The target was a DUF1876 domain-containing protein from Actinomycetes. Its site consisted of a strand, the loop that follows it and a neighbouring helix, and the binder was a nanobody of 126 residues.

Target sequence: MHTTTWSVEIFIGEHEDHTHAEARLTTAKSGRELSGEGTARRNPSDPDVPEIGDELATARALSDLAHKLLETAADDIGSMTHERVHLYR

Starting nanobody: QVQLQESGGGLVAAGGSLRLSCAASGNIFNILGNGWYRQAPGKERELVASINFVNITNYADSVKGRFTISRDNAKNTVYLAMASLKPEDTAVYYCAASEYYSIGSPLSKEELYDYWGQGTQVTVSS

Backbone model:
């Protein structure tokens, strides 16, 4: 059985009626990093329940990270296609 | 960006019914609330109905009991069911969407809406 472990760290900042989150993925030993960002905006007339802003901002950050990871895979596939042409001699 | 497109408007006799639809496309993940506004000629745009993140609805007094806002998240579509229509309901109806979350308060203020459709005409004849 072969396994690989990646880590995601979530950093959350809360400022007035705004919450910002960053999801940081580390995929390699050399410290390659991808990050996604998300925000949440509370209706100012609403009571302040920070956990909801945290959850929404984090969900949006993870969604952004997932998209960027998909883009990375697409770029890697393109590189392999180009590399494969060069390797056939 | 988010694009909103209304449909279902038209000419209807007084006492009749229409259902307006608003289809959302683009980067819609962040939309948490919706509203319908209307503007009659020479008048200011007014809120007709809103629905927030937790499905709390709000209606203008003039449409309470006759209009119903709803949404179908699987279709990314918001509806306005209009019944018992009156000539006074004649207006251009606009769909609007908000990225603000709200769990206790309705999305009543126009400035909370980030995206707007082009509008659909509803004309109610007597």
């Amino acid at each position: 059985m072969h396994t690989t472990t990646w880590s995601v760290e979530i950093f959350i900042g809360e400022h007035e009626d705004h919450t910002h989150a960053e999801a940081r993925l580390t995929t390699a030993k050399s410290g390659r990093e991808l990050s996604g960002e998300g925000t949440a905006r509370r209706n100012p007339s609403d009571p302040d329940v920070p956990e909801i802003g945290d959850e929404l901002a984090t969900a949006r950050a993870l969604s952004d990270l997932a998209h960027k990871l998909l883009e990375t895979a697409a770029d890697d596939i393109g590189s392999m296609t180009h590399e494969r042409v060069h390797l056939y001699r | 960006q988010v694009q909103l497109q209304e449909s279902g408007g038209g000419l209807v006799a007084a006492g009749g019914s229409l259902r307006l639809s608003c289809a959302a496309s683009g980067n819609i993940f962040n939309i948490l609330g919706n509203g319908w506004y209307r503007q009659a000629p020479g008048k200011e745009r007014e809120l007709v109905a809103s629905i927030n993140f937790v499905n709390i609805t709000n209606y203008a007094d003039s449409v309470k009991g006759r209009f119903t806002i709803s949404r179908d998240n699987a279709k990314n579509t918001v509806y306005l069911a209009m019944a018992s229509l009156k000539p006074e309901d004649t207006a251009v109806y606009y769909c609007a969407a908000s990225e603000y979350y709200s769990i206790g308060s309705p999305l009543s203020k126009e400035e909370l809406y980030d995206y707007w459709g082009q509008g659909t005409q509803v004309t109610v004849s007597s």

Numbering runs sequentially along each chain, with no antibody scheme. All structures and effects on binding were computed predictions, not laboratory measurements.

At the start, the nanobody's third binding loop, CDR3, lay along the target's strand and loop from Ala40 to Asp46 and reached the helix. CDR1 met that helix at Arg60 and Ser63, and CDR2 met it at Leu56.

## Candidate 1

As a result of F53V, Y100D and Y101Q, predicted affinity fell. The binder's Phe53 had rested on target Leu56 and its Tyr100 on target Arg41, while its Tyr101 had lain between strand and helix, hydrogen-bonding to both. The candidate could not be placed reliably. Losing three rings probably removed too much packing surface.

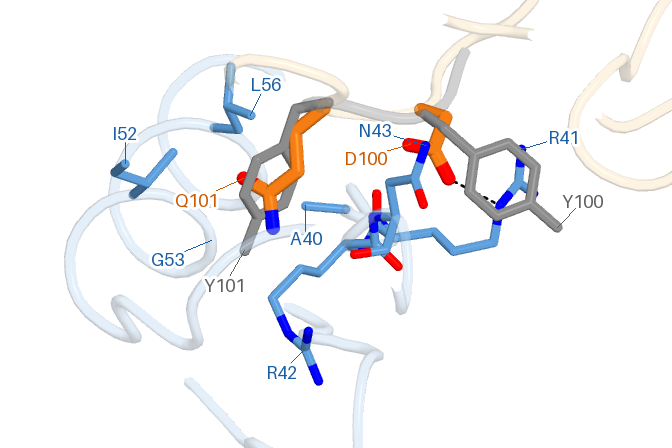
Y101Q and Y100D near target Arg41, Ile52 and Leu56, with old side chains gray, new ones orange and target residues blue. Throughout, dashed lines are the polar contacts of just the one model drawn; the description keeps to bonds found in a majority of the models.

## Candidate 2

For E99Q with S105R, the predicted outcome was a loss of affinity. In CDR3, Glu99 had formed a salt bridge with target Arg41, and Ser105 had hydrogen-bonded to target Ser45 and Asp46. No dependable pose emerged, but added net positive charge may have suited this arginine-rich site poorly.

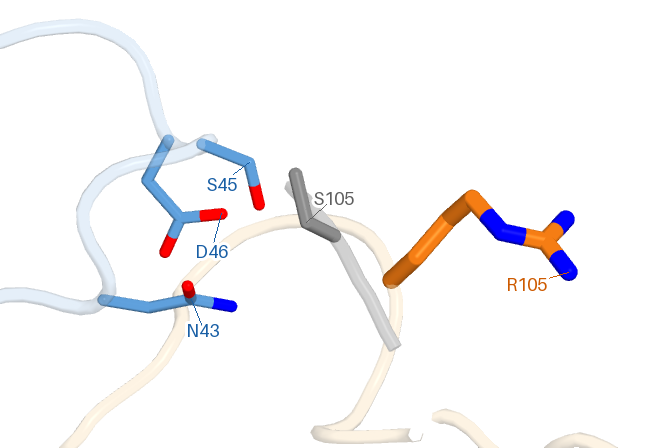
S105R beside target Asn43, Ser45 and Asp46.

## Candidate 3

Grafting Y100L and Y101R onto the starting design greatly loosened its modelled grip. Both binder tyrosines had touched target Arg41, and without them the pose was uncertain. An arginine at 101 would plausibly put positive charge beside both that residue and the target's hydrophobic Leu56.

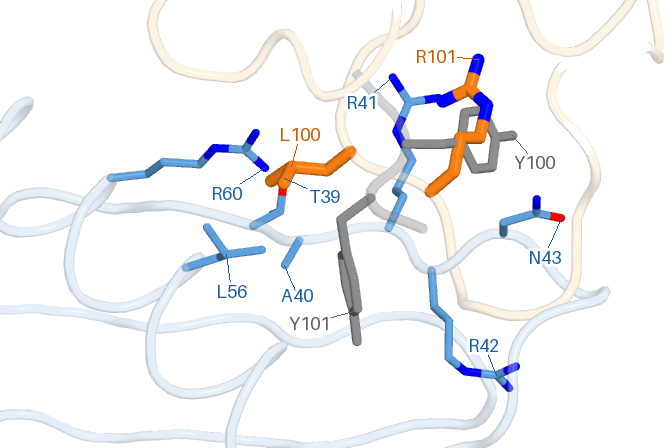
Y101R and Y100L laid onto the earlier design's pose, near target Arg41, Leu56 and Arg60.

## Candidate 4

Modelling Y101W with P106L suggested much poorer binding. The binder's Pro106 had made a backbone hydrogen bond to target Asn43, and the new contacts could not be established. Tryptophan may have fitted the tyrosine's space badly, or CDR3 may have missed the proline's rigidity.

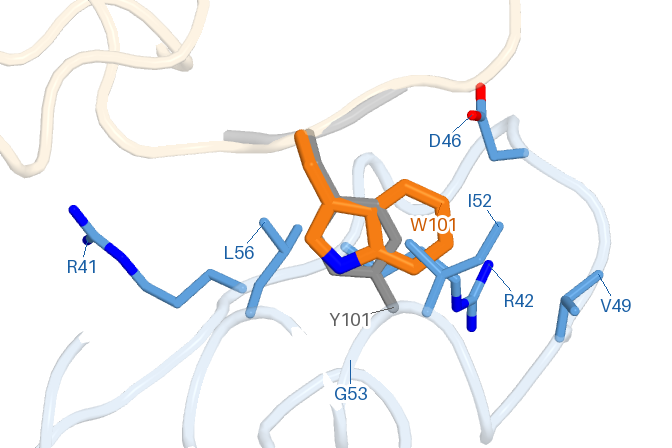
Y101W among target Arg41, Ile52, Gly53 and Leu56.

## Candidate 5

With Y100P and D114A, predicted affinity dropped sharply. Both CDR3 residues had held target Arg41, Tyr100 by packing and Asp114 by a salt bridge. No trustworthy pose remained. Proline might also have distorted the backbone just before binder Tyr101, where it paired with the target's backbone.

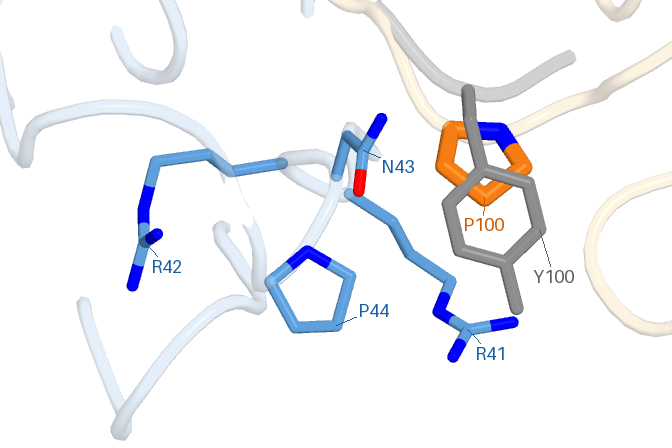
Y100P alongside target Arg41 through Pro44.

## Candidate 6

For L32Q, Y101G and L107N, the prediction was a large loss of affinity. Leu32 in CDR1 had leaned on target Arg60, and Leu107 in CDR3 had grazed target Asn43. Glycine removed the whole side chain at 101, so lost packing was a likely cause, although the pose was too uncertain to tell.

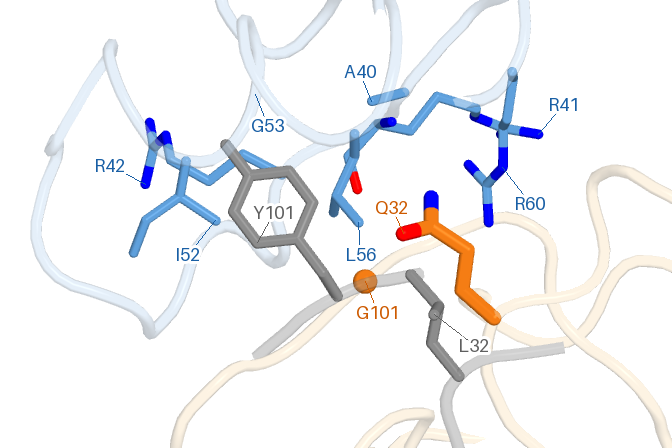
Y101G and L32Q near target Arg41, Ile52, Leu56 and Arg60.

## Candidate 7

Adding I103L, G104H and L112S left the modelled grip far weaker. The backbones of binder Ile103 and Gly104 had bonded to target Asp46, while binder Leu112 had only skimmed the target's loop. The swaps may have disturbed that stretch of CDR3, but there was no reliable complex to inspect. The starting nanobody remained the best design so far.

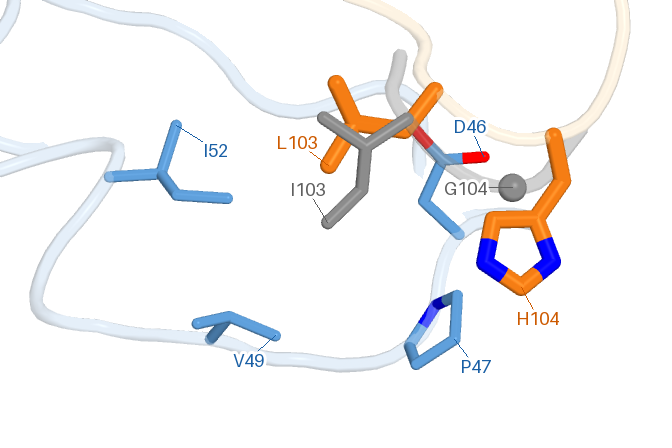
I103L and G104H near target Asp46, Pro47, Val49 and Ile52.

## Candidate 8

Modelling E99Y with S102Q pointed to poorer binding. Binder position 99 traded its salt bridge for hydrogen bonds to target Thr39 and packing against Thr39, Arg41 and Arg60. The binder's Ser102 had hydrogen-bonded to target Asn43 and Asp46, which the longer glutamine hardly touched. Binder Asn30 and Phe53 also lost helix contacts. These losses apparently outweighed the gains, and neither swap was kept.

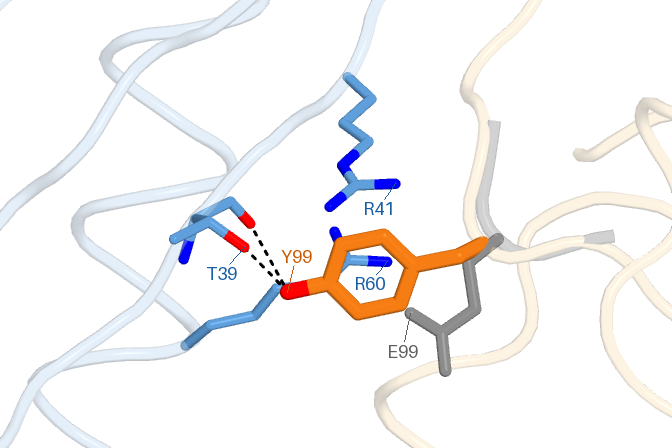
E99Y beside target Thr39, Arg41 and Arg60.

## Candidate 9

As a result of N30D and G104F, predicted affinity rose. In CDR1, Asp30 turned a hydrogen bond with target Arg60 into a salt bridge. In CDR3, Phe104 kept the backbone bond to target Asp46 and laid its ring against Asp46 and Pro47. Either the charge pairing or the added surface could have helped, and both swaps entered the best design so far.

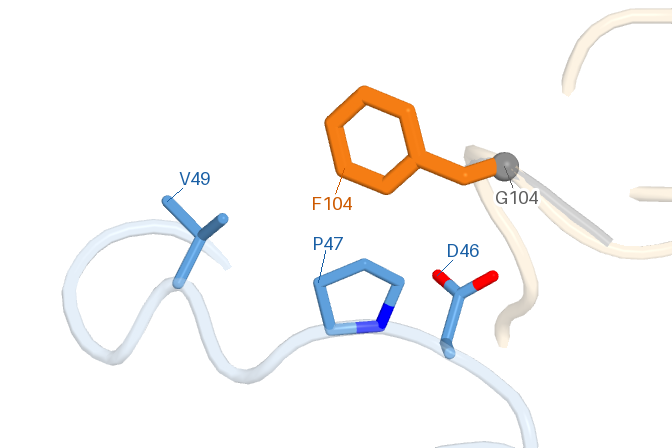
G104F beside target Asp46, Pro47 and Val49.

## Candidate 10

For F104N with L112F, the predicted outcome was weaker affinity than candidate 9. The binder's Asn104 retained the backbone bond and the contact with target Pro47, but stopped packing against Asp46. Its Phe112 settled on target Pro44, which leucine had only brushed. The ring lost at 104 may have mattered more than the one gained at 112.

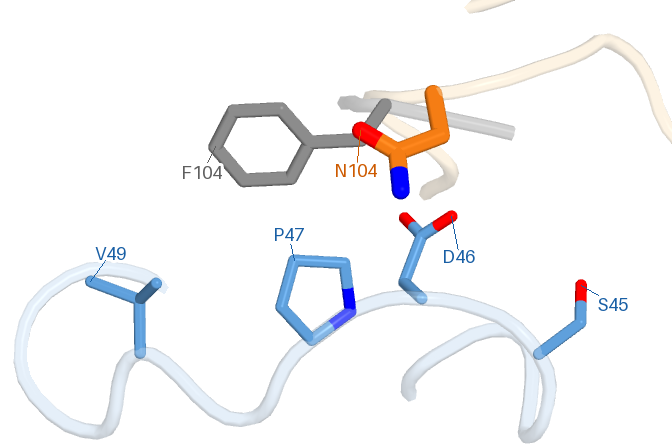
F104N near target Ser45, Asp46, Pro47 and Val49.

## Candidate 11

Grafting S102Y and P106S onto the best design so far greatly loosened its predicted grip. Both binder positions lost their hydrogen bonds to target Asn43, although Tyr102 still lay against it and binder Ser105 picked up a bond there. This turn of CDR3 probably depended on a small polar residue at 102, a rigid one at 106, or both.

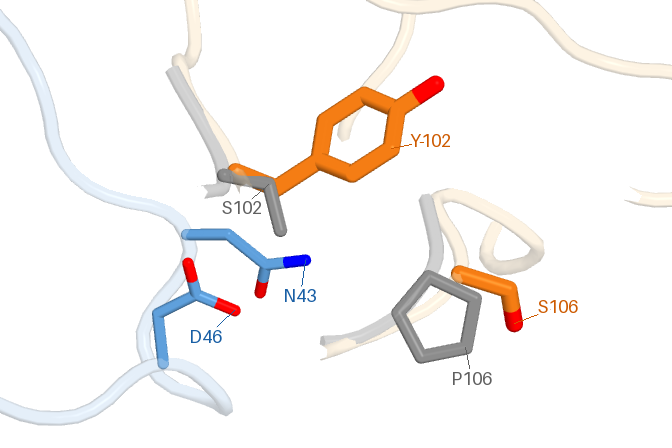
S102Y and P106S beside target Asn43 and Asp46.

## Candidate 12

Modelling F53I with D114E suggested essentially unchanged binding. Binder position 53 by now had no stable contact with either side chain, and Glu114 preserved the salt bridge to target Arg41. Both swaps appeared tolerated, but candidate 9 remained the best design so far.

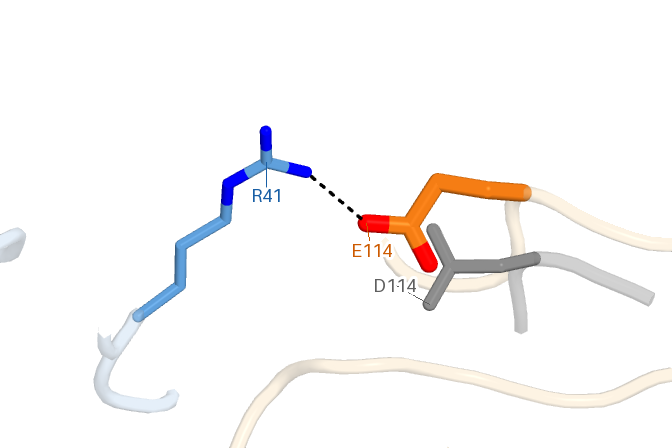
D114E beside target Arg41.

## Candidate 13

With E99Y and S105L, predicted affinity increased. The binder's Tyr99 again hydrogen-bonded to target Thr39 and lay against Arg41 and Arg60, whose flat charged groups can suit an aromatic ring. Binder Leu105 gave up serine's side-chain hydrogen bonds but kept its packing on target Ser45 and its backbone bond to Asp46.

Both swaps were carried forward, even though the salt bridges from binder positions 99 and 114 to Arg41 disappeared. E99Y had also appeared in candidate 8, which cast suspicion on S102Q there, though the backgrounds differed.

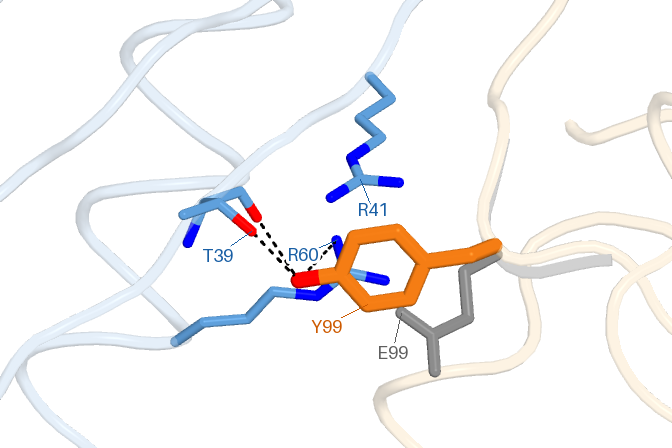
E99Y among target Thr39, Arg41 and Arg60.

## Candidate 14

For N52T, I103V and L107I, the prediction was a gain of affinity. The binder's Val103 kept its backbone bond to target Asp46 and restored packing on Ile52, which had lapsed since the start. Thr52 in CDR2 made no lasting contact, and Ile107 in CDR3 touched target Asn43 less than leucine had. Binder Pro106 regained its bond to Asn43, so CDR3 may have seated better, but the contacts singled out no swap. All three joined the best design so far.

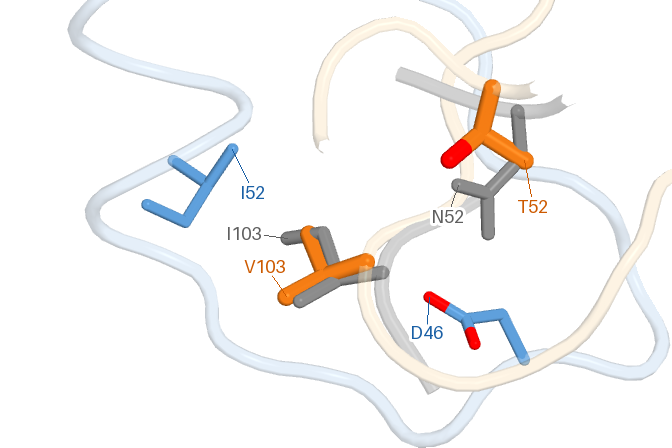
I103V and N52T, shown with target Asp46 and Ile52.

## Candidate 15

Adding L32F and Y99W to that design weakened its modelled grip severely. The binder's Phe32 touched target Leu56 and Arg60, as leucine had. Its Trp99 lay on target Ala40 and Arg41, giving up the bonds to Thr39 and the contact with Arg60. The missing tyrosine hydroxyl was a plausible cause, though extra bulk at 32 could have contributed.

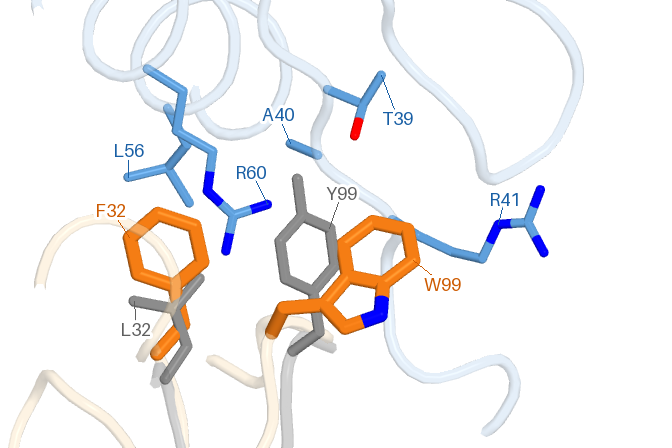
Y99W and L32F near target Thr39, Arg41, Leu56 and Arg60.

## Candidate 16

Modelling Y99W, S102K and F104N indicated far poorer binding. The swaps removed the side chains that had bonded to target Thr39, Asn43 and Asp46, along with the ring covering Pro47 and Val49. No convincing pose was found, and any of the three could have been responsible.

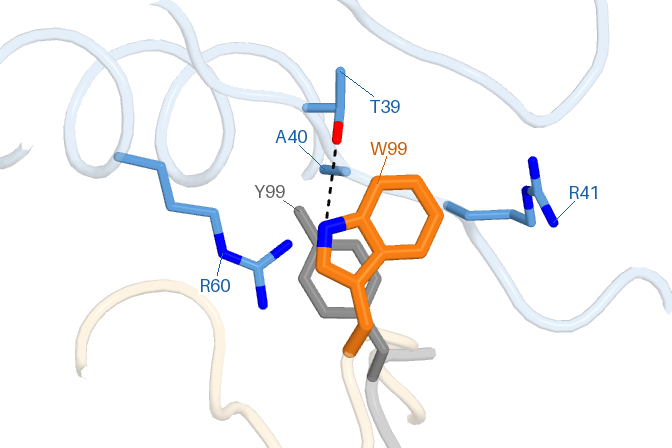
Y99W near target Thr39, Ala40, Arg41 and Arg60.

## Candidate 17

As a result of Y101W and L105D, predicted affinity fell steeply. The binder's Trp101 kept tyrosine's packing partners and backbone pairing but lost the hydrogen bond to the backbone of target Gly53. Its Asp105 exchanged packing on target Ser45 and Pro47 for new hydrogen bonds, bringing a negative charge near Asp46. The lost hydroxyl or charge repulsion could explain the fall, and neither swap was kept.

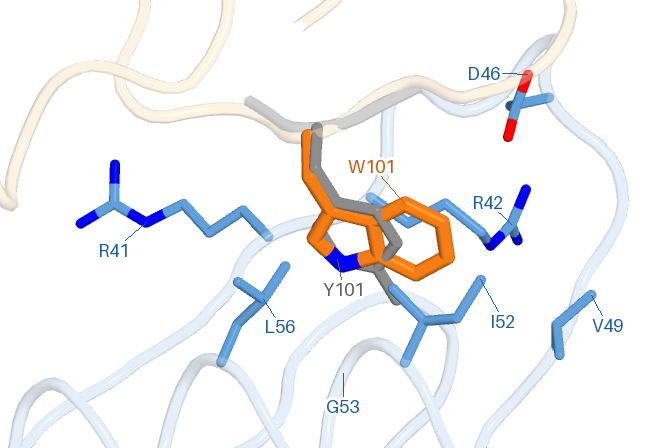
Y101W near target Arg41, Ile52, Gly53 and Leu56.

## The final design

Candidate 14 was the best overall, with far better predicted binding than the start and a confidently modelled interface. It carried N30D, N52T, E99Y, I103V, G104F, S105L and L107I.

Final sequence: QVQLQESGGGLVAAGGSLRLSCAASGNIFDILGNGWYRQAPGKERELVASITFVNITNYADSVKGRFTISRDNAKNTVYLAMASLKPEDTAVYYCAASYYYSVFLPISKEELYDYWGQGTQVTVSS

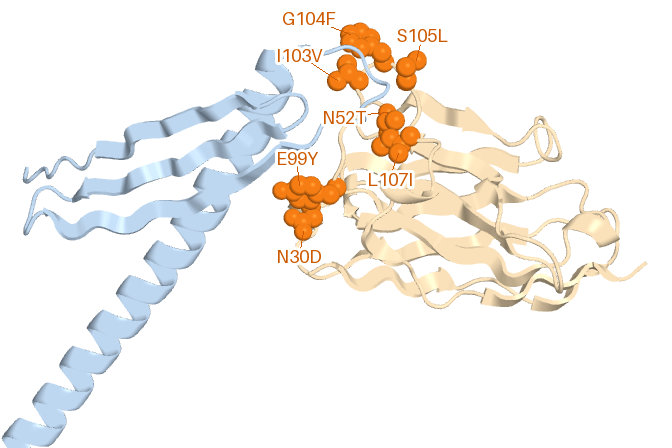
The whole final complex, with the target pale blue, the binder pale orange and side chains that differ from the start as orange spheres.

Because swaps always came in groups, the preferences at single positions were inferences. The predictions favored an interface centred on tyrosines in CDR3. Tyr101 bridged the target's strand and helix and bonded to Gly53, Tyr99 reached target Thr39 while lying against Arg41 and Arg60, and Tyr100 covered target Arg41 and Pro44.

Against the target's loop, they favored a small polar serine at binder position 102, proline at 106, and hydrophobic Val103, Phe104 and Leu105, whose backbones held target Asp46. In CDR1, Phe29, Asp30 and Leu32 gathered around target Arg60, although the Asp30 salt bridge did not persist in the final model.

The predictions disfavored combinations that replaced the CDR3 tyrosines, even with tryptophan, enlarged Ser102, removed Pro106, or put a polar side chain at 104 or a charge at 105. Despite its many charges, this site was best served in the models by aromatic and hydrophobic packing around well-placed hydrogen bonds.